# A nanobody interface on a bacterial methyltransferase

The target is a bacterial methylated-DNA--[protein]-cysteine S-methyltransferase: MKNTPKTNFQSTVYAVVSSIPKGCVATYGQVAALAGRPGAARAVGTCMSSNKDTKTVPCHRVVASNGTLAGYAYGEGLSTKKKLLQKEGVSFKLNGTTVDLAVSQWKPKGR

The starting binder is a nanobody: QVQLQESGGGLVQAGGSLRLSCAASGNISSLPFMGWYRQAPGKEREFVAAINSDGNTVYADSVKGRFTISRDNAKNTVYLQMNSLKPEDTAVYYCASGFLKYWGQGTQVTVSS

Here is the predicted structure of the unmutated complex.
């Protein structure tokens, strides 16, 4: 199976991110691996900043490997991202700014 | 395990329509997404469309407005309705699932000008 071009990677990333359930998060590296390019976490970040359809592609559900909220292009940035995740039932560690990945990280079947 | 079987390909004139089907063995609603990719001769396989378990869809820019992906969970089948076909849509179309783990054999779509 041949690797997809960068344009195809972006579309596959959006399809993967669209599959993250409400109440769960995925890391940038996890999304990259599920989209067929392990190690491409930075490219996933670029795809998230370019996303114009947050209803279909919930980019707020993508976080750094240590659970920190690395960025968000909408509303008031990270405070908006945190509010969305809390509203969806995502668990945060005691510091109030880091997602508890042990509790809230998406564990998709089939991979 | 998941097995995927495509059907519905064929020869069609430009401007015409085709509907592809992908039948899955197993419960398709338990998979995060099902998708269509295509590969033209001498080109890399490219993303076409995907549908997740909640029914959300993602499309390649080149097919938006012309192609519609849908699914029937009772039949474990995903469909690709292809309208306003162009010669550049000519390719083998592959169904994929399990985050690119499972692939069908492909079905040929040929669009004549």
């Amino acid at each position: 199976m041949k690797n997809t071009p960068k344009t195809n990677f972006q579309s596959t990333v959006y399809a993967v991110v669209s599959s993250i359930p409400k109440g769960c998060v995925a890391t940038y590296g996890q999304v990259a691996a599920l989209a067929g390019r392990p190690g491409a976490a930075r490219a996933v970040g670029t795809c998230m900043s370019s996303n114009k359809d947050t209803k279909t592609v919930p980019c707020h559900r993508v976080v750094a490997s240590n659970g920190t909220l690395a960025g968000y292009a909408y509303g008031e940035g990270l405070s908006t991202k945190k509010k969305l995740l809390q509203k969806e039932g995502v668990s945060f560690k005691l510091n109030g700014t880091t997602v508890d990945l042990a509790v809230s990280q998406w564990k998709p079947k089939g991979r | 395990q998941v097995q995927l079987q495509e059907s519905g390909g064929g020869l069609v004139q430009a401007g015409g329509s085709l509907r592809l089907s992908c039948a899955a063995s197993g419960n398709i609603s338990s998979l995060p997404f099902m998708g269509w990719y295509r590969q033209a001769p001498g080109k890399e396989r490219e993303f076409v469309a995907a549908i997740n378990s909640d029914g959300n869809t993602v499309y390649a820019d080149s097919v938006k407005g012309r192609f519609t992906i849908s699914r029937d969970n009772a039949k474990n089948t995903v469909y690709l309705q292809m309208n306003s076909l162009k010669p550049e849509d000519t390719a083998v179309y592959y169904c994929a699932s399990g985050f690119l783990k499972y692939w069908g054999q492909g079905t040929q779509v040929t669009v004549s000008s």

The site combines the target's helical residues, including T12, Y14, A15, V16, S19 and L34, with loops carrying K6, T56 and the stretch from W106 to R111. At the outset, binder Y37, R45 and F47 form hydrogen bonds from the framework to target T12 or N8, and all three CDR loops make contact. Numbering is sequential along each chain and follows no antibody scheme. All structures, and every judgment of whether binding rises, falls or holds, are computed rather than measured.

## CDR1 and CDR2 along the helix

Variant V58I, assessed against the target, shows a predicted gain in affinity. This CDR2 position lies against target Y14 and A15 before and after, while binder F47 loses its contact with A15. The extra carbon may fill the hydrophobic patch more fully. I58 is carried forward.

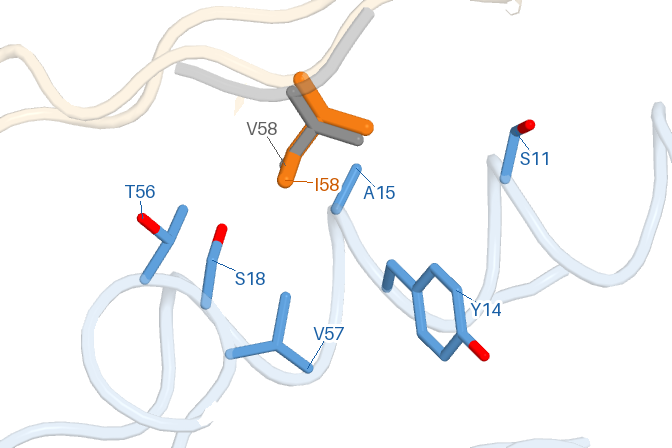
V58I near target Y14 and A15, with the old side chain gray, the new one orange and target residues blue. Dashes in these pictures mark polar contacts in a single prediction; a bond that most other predictions lack is treated as absent in the text.

The P32G variant is assessed next, and its predicted binding is far stronger than that of the running best. The CDR1 proline only grazes target S19 and K109, and glycine grazes S19 alone, but the backbone of binder F33 gains a hydrogen bond to S19. Removing the rigid ring plausibly lets the loop settle against the helix. G32 is kept.

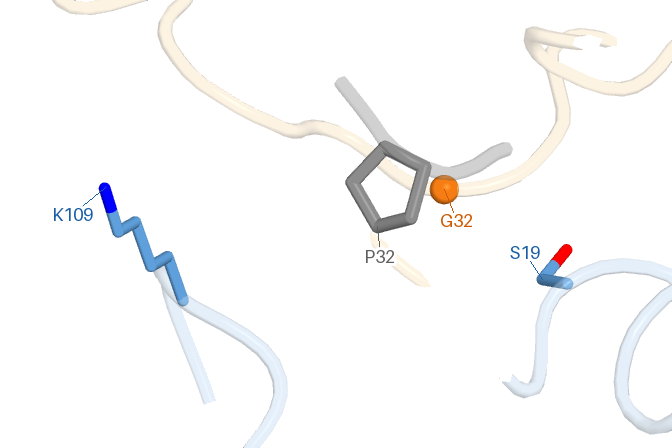
P32G beside target S19 and K109.

The thing to know about S30I, F33H and G98I together is that they greatly weaken the modelled interaction. Beforehand, binder S30 rests on target K109, F33 covers target A15 and V16 and bonds to S19, and G98 brushes target R111. Afterwards the binder cannot be placed reliably. A more polar ring at 33 or crowding at 98 could be responsible, but no edit is isolated, and none is kept.

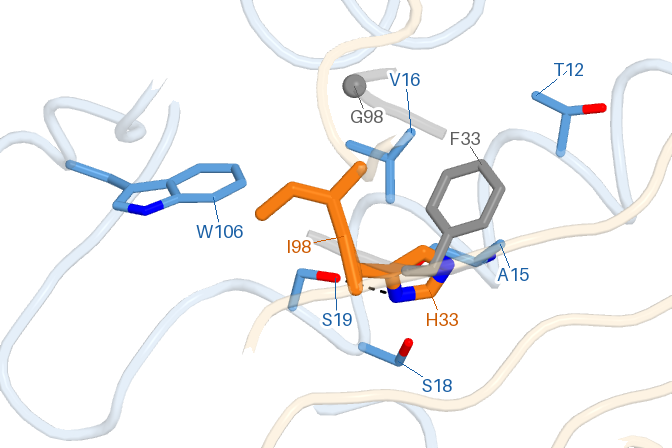
F33H and G98I, with target T12, A15, V16, S19 and W106.

The M34T variant is predicted to bind about as well as the running best. Neither side chain at this CDR1 position steadily touches the target. Binder N52 gains a hydrogen bond to target S18 while binder S30 leaves target K109, changes that may offset each other. M34 stays.

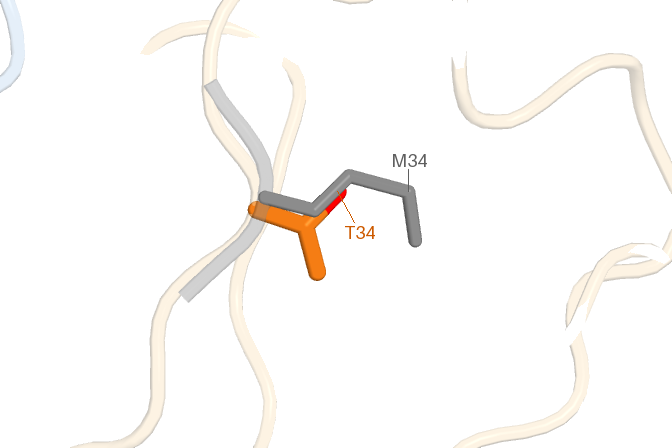
M34T, with no target residue close enough to be drawn.

Where I58V is made, the expected affinity slips. Valine still meets target Y14 but no longer reaches A15. The reversal supports the inference that the longer side chain suits this patch, and I58 remains.

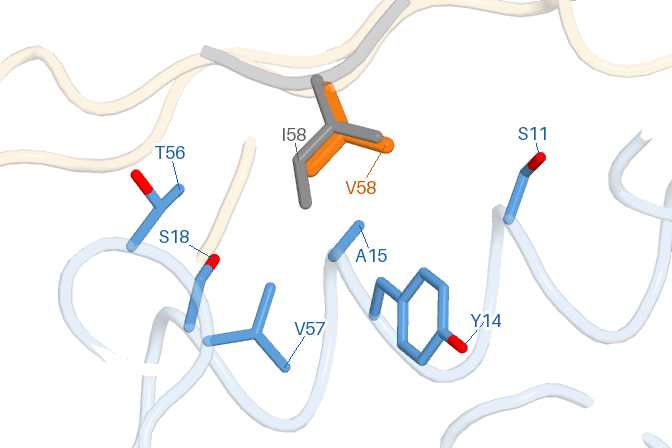
I58V near target Y14 and A15.

## CDR3 and CDR1 beside the C-terminal loop

Variant G98P brings a large predicted loss in affinity. This CDR3 position loses its light touch on target R111, and the binder shifts, breaking hydrogen bonds from its F33, F47 and D61 to target S19, N8 and K6, respectively. Proline's constrained backbone probably distorts the loop, with effects across the interface.

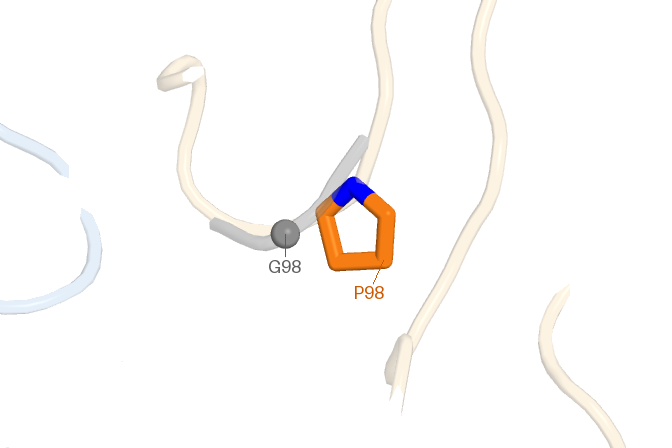
G98P, with no target residue near enough to show.

For G32D, computed binding is weaker than that of the running best. Aspartate adds only a glancing contact with target W106, while binder F33 loses both its packing on target V16 and its bond to S19. Glycine's advantage over proline and aspartate alike suggests that small size or flexibility matters here.

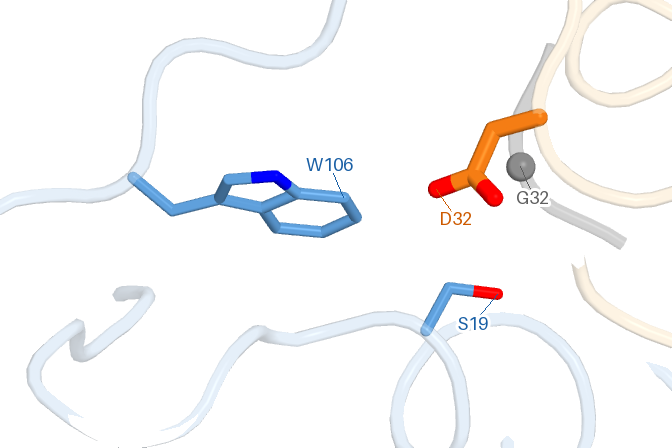
G32D beside target S19 and W106.

The main point about G98E is that it weakens the predicted interaction. Glutamate skims target K109 instead of R111 and forms no salt bridge with either, and binder F99 loses its backbone hydrogen bond to R111. A side chain here may disturb its neighbor even when the charge looks complementary.

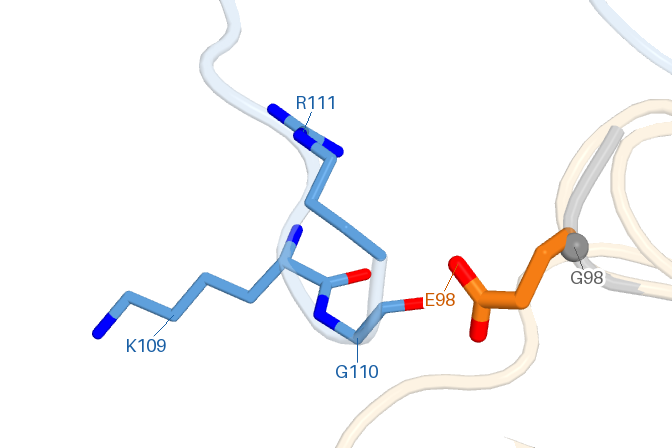
G98E with target K109, G110 and R111.

The S29Q variant is expected to bind about as well as the running best. Both polar side chains sit at the CDR1 margin, scarcely reaching target K109. Binder S30 gains a hydrogen bond to that lysine's backbone without evident benefit, so S29 stays.

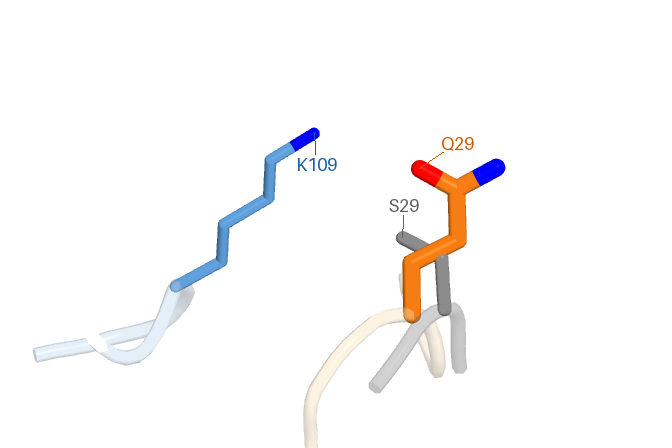
S29Q beside target K109.

## The CDR3 contact patch and the interface rim

With L100V, the modelled affinity drops. Leucine in CDR3 packs against target T12, whereas the shorter valine only brushes T12, L34, A35 and G36. Binder F33, D61 and F99 also lose hydrogen bonds, and binder K64 approaches the like-charged target K6, although binder N52 gains contact with target S19. Leucine's reach seems to help seat the binder.

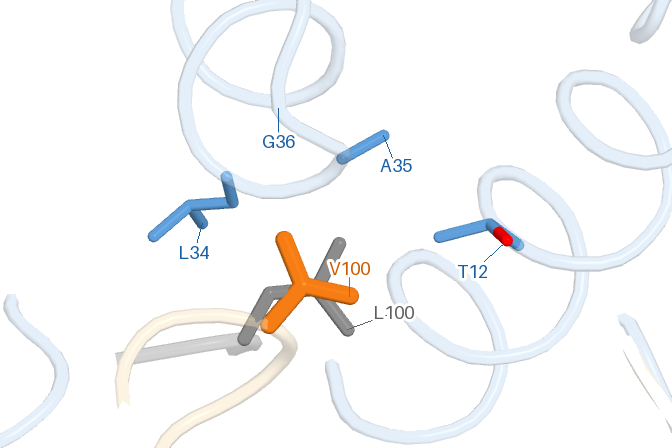
L100V among target T12, L34, A35 and G36.

Variant F99E gives a large loss in computed affinity. Phenylalanine nestles among target V16, S19, L34, W106, P108 and R111, with a backbone hydrogen bond to R111. Glutamate retains only the V16 and L34 contacts. Placing a carboxylate in this largely nonpolar pocket is probably costly, as is losing the ring.

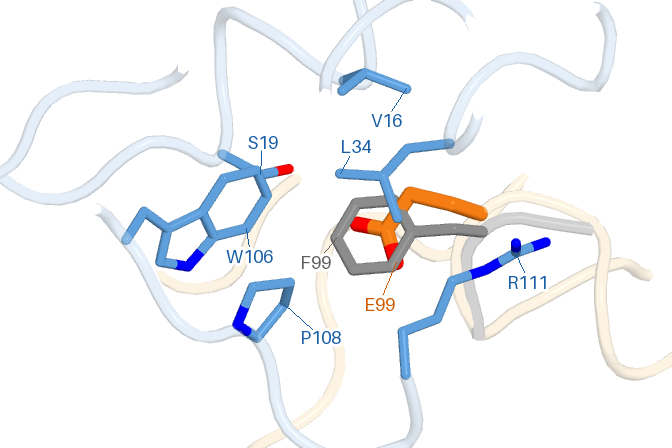
F99E among target V16, L34, W106, P108 and R111.

When Y59R is assessed, its predicted binding is on par with that of the running best. Either CDR2 residue makes only marginal contact with target K6. Binder K64 again comes near that lysine, here with no apparent net penalty. Y59 is retained.

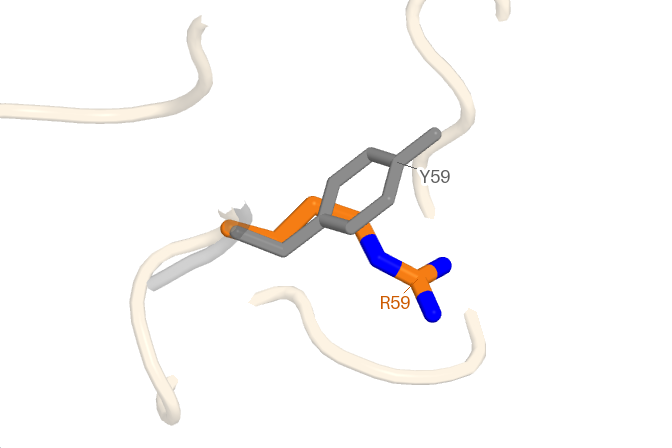
Y59R, with no target residue within drawing range.

What matters about F99W is that it leaves the predicted binding strength essentially alone. Tryptophan keeps all of phenylalanine's packing partners and trades the hydrogen bond to target R111 for one to the K109 backbone. Binder S30, F33 and I58 lose contacts with target K109, S19 and A15, respectively. The pocket appears to accept either aromatic ring, and F99 stays.

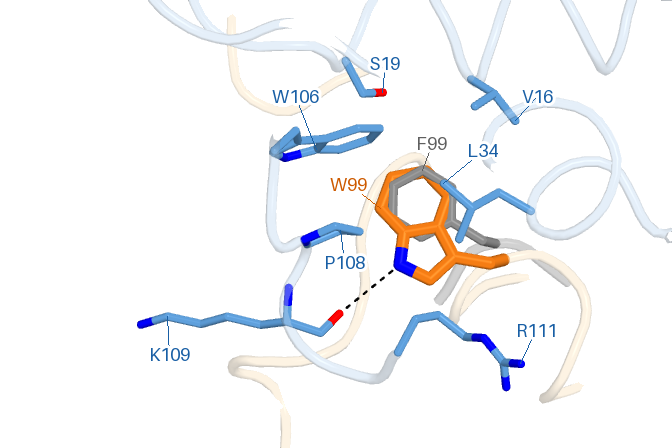
F99W among target V16, L34, W106, K109 and R111.

The N56H variant binds about equally well in the prediction. At this CDR2 position, asparagine lightly touches target K55 and T56, whereas histidine rests against T56. The firmer contact is perhaps too peripheral to matter, and the edit is not adopted.

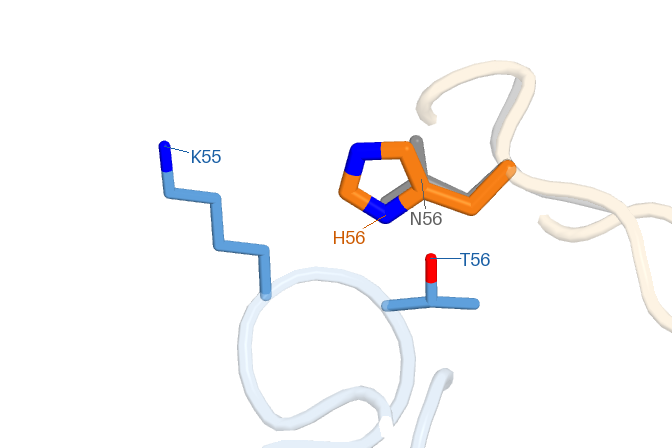
N56H beside target K55 and T56.

Where F99K is made, the expected affinity falls steeply. No dependable bound arrangement emerges, so new contacts cannot be described. Taken with F99E, this suggests that the pocket around target V16, L34 and W106 disfavors either charge in place of an aromatic ring.

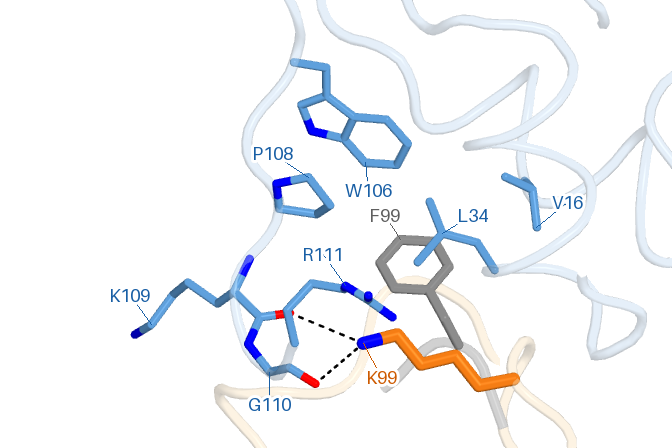
F99K with target V16, L34, W106, P108 and R111.

The variant combining S30E, D54E and T57A yields a predicted gain in affinity. In CDR1, E30 keeps serine's contact with target K109 and extends to G110, though without a salt bridge. In CDR2, position 54 still lacks steady contact and position 57 still grazes target T56. Binder K101 gains a hydrogen bond to the target's G110 backbone and binder F47 packs against target N8, while binder F33 loses its bond to S19 and F99 its contact with P108. A closer hold on the C-terminal loop may explain the gain, but no single edit can be credited. All three are kept.

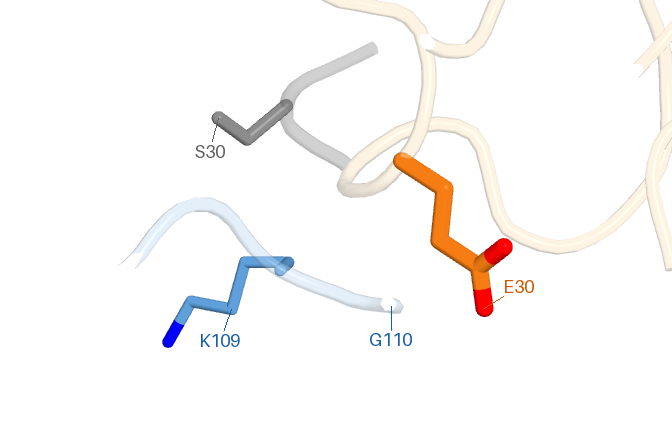
S30E near target K109 and G110, with the old binder laid onto the new pose.

## The assembled interface

The overall best design carries S30E, P32G, D54E, T57A and V58I, and is predicted to bind far better than the starting nanobody: QVQLQESGGGLVQAGGSLRLSCAASGNISELGFMGWYRQAPGKEREFVAAINSEGNAIYADSVKGRFTISRDNAKNTVYLQMNSLKPEDTAVYYCASGFLKYWGQGTQVTVSS

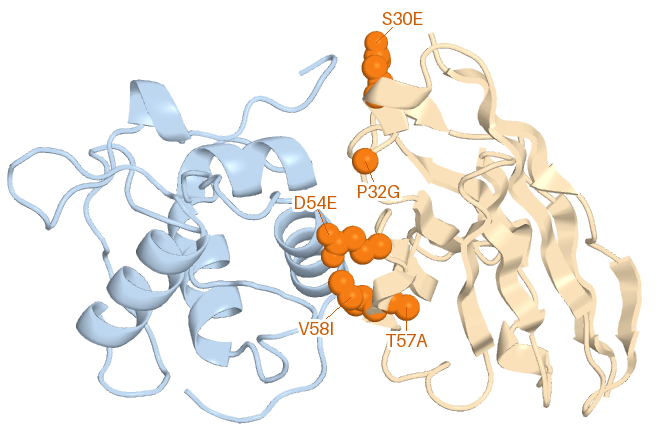
The whole final complex, with the target pale blue, the binder pale orange and side chains that differ from the start as orange spheres.

The predictions favor a hydrophobic center: an aromatic residue at binder position 99 for the pocket of target V16, L34 and W106, leucine at 100 against target T12, and isoleucine at 58 over target Y14 and A15. Binder F33 covers target A15 and V16, although it is never edited alone. Around this center, binder Y37, R45, F47, N52, Y59, D61 and K101 supply hydrogen bonds, and D61 forms a salt bridge with target K6.

Glycine is favored over every alternative tried at binder positions 32 and 98, while glutamate at 30 is supported only alongside E54 and A57. The single edits tried at 29, 34, 56 and 59 make little difference. The predictions argue against charge at 99, shortening 58 or 100 to valine, and rigid or acidic replacements for either glycine.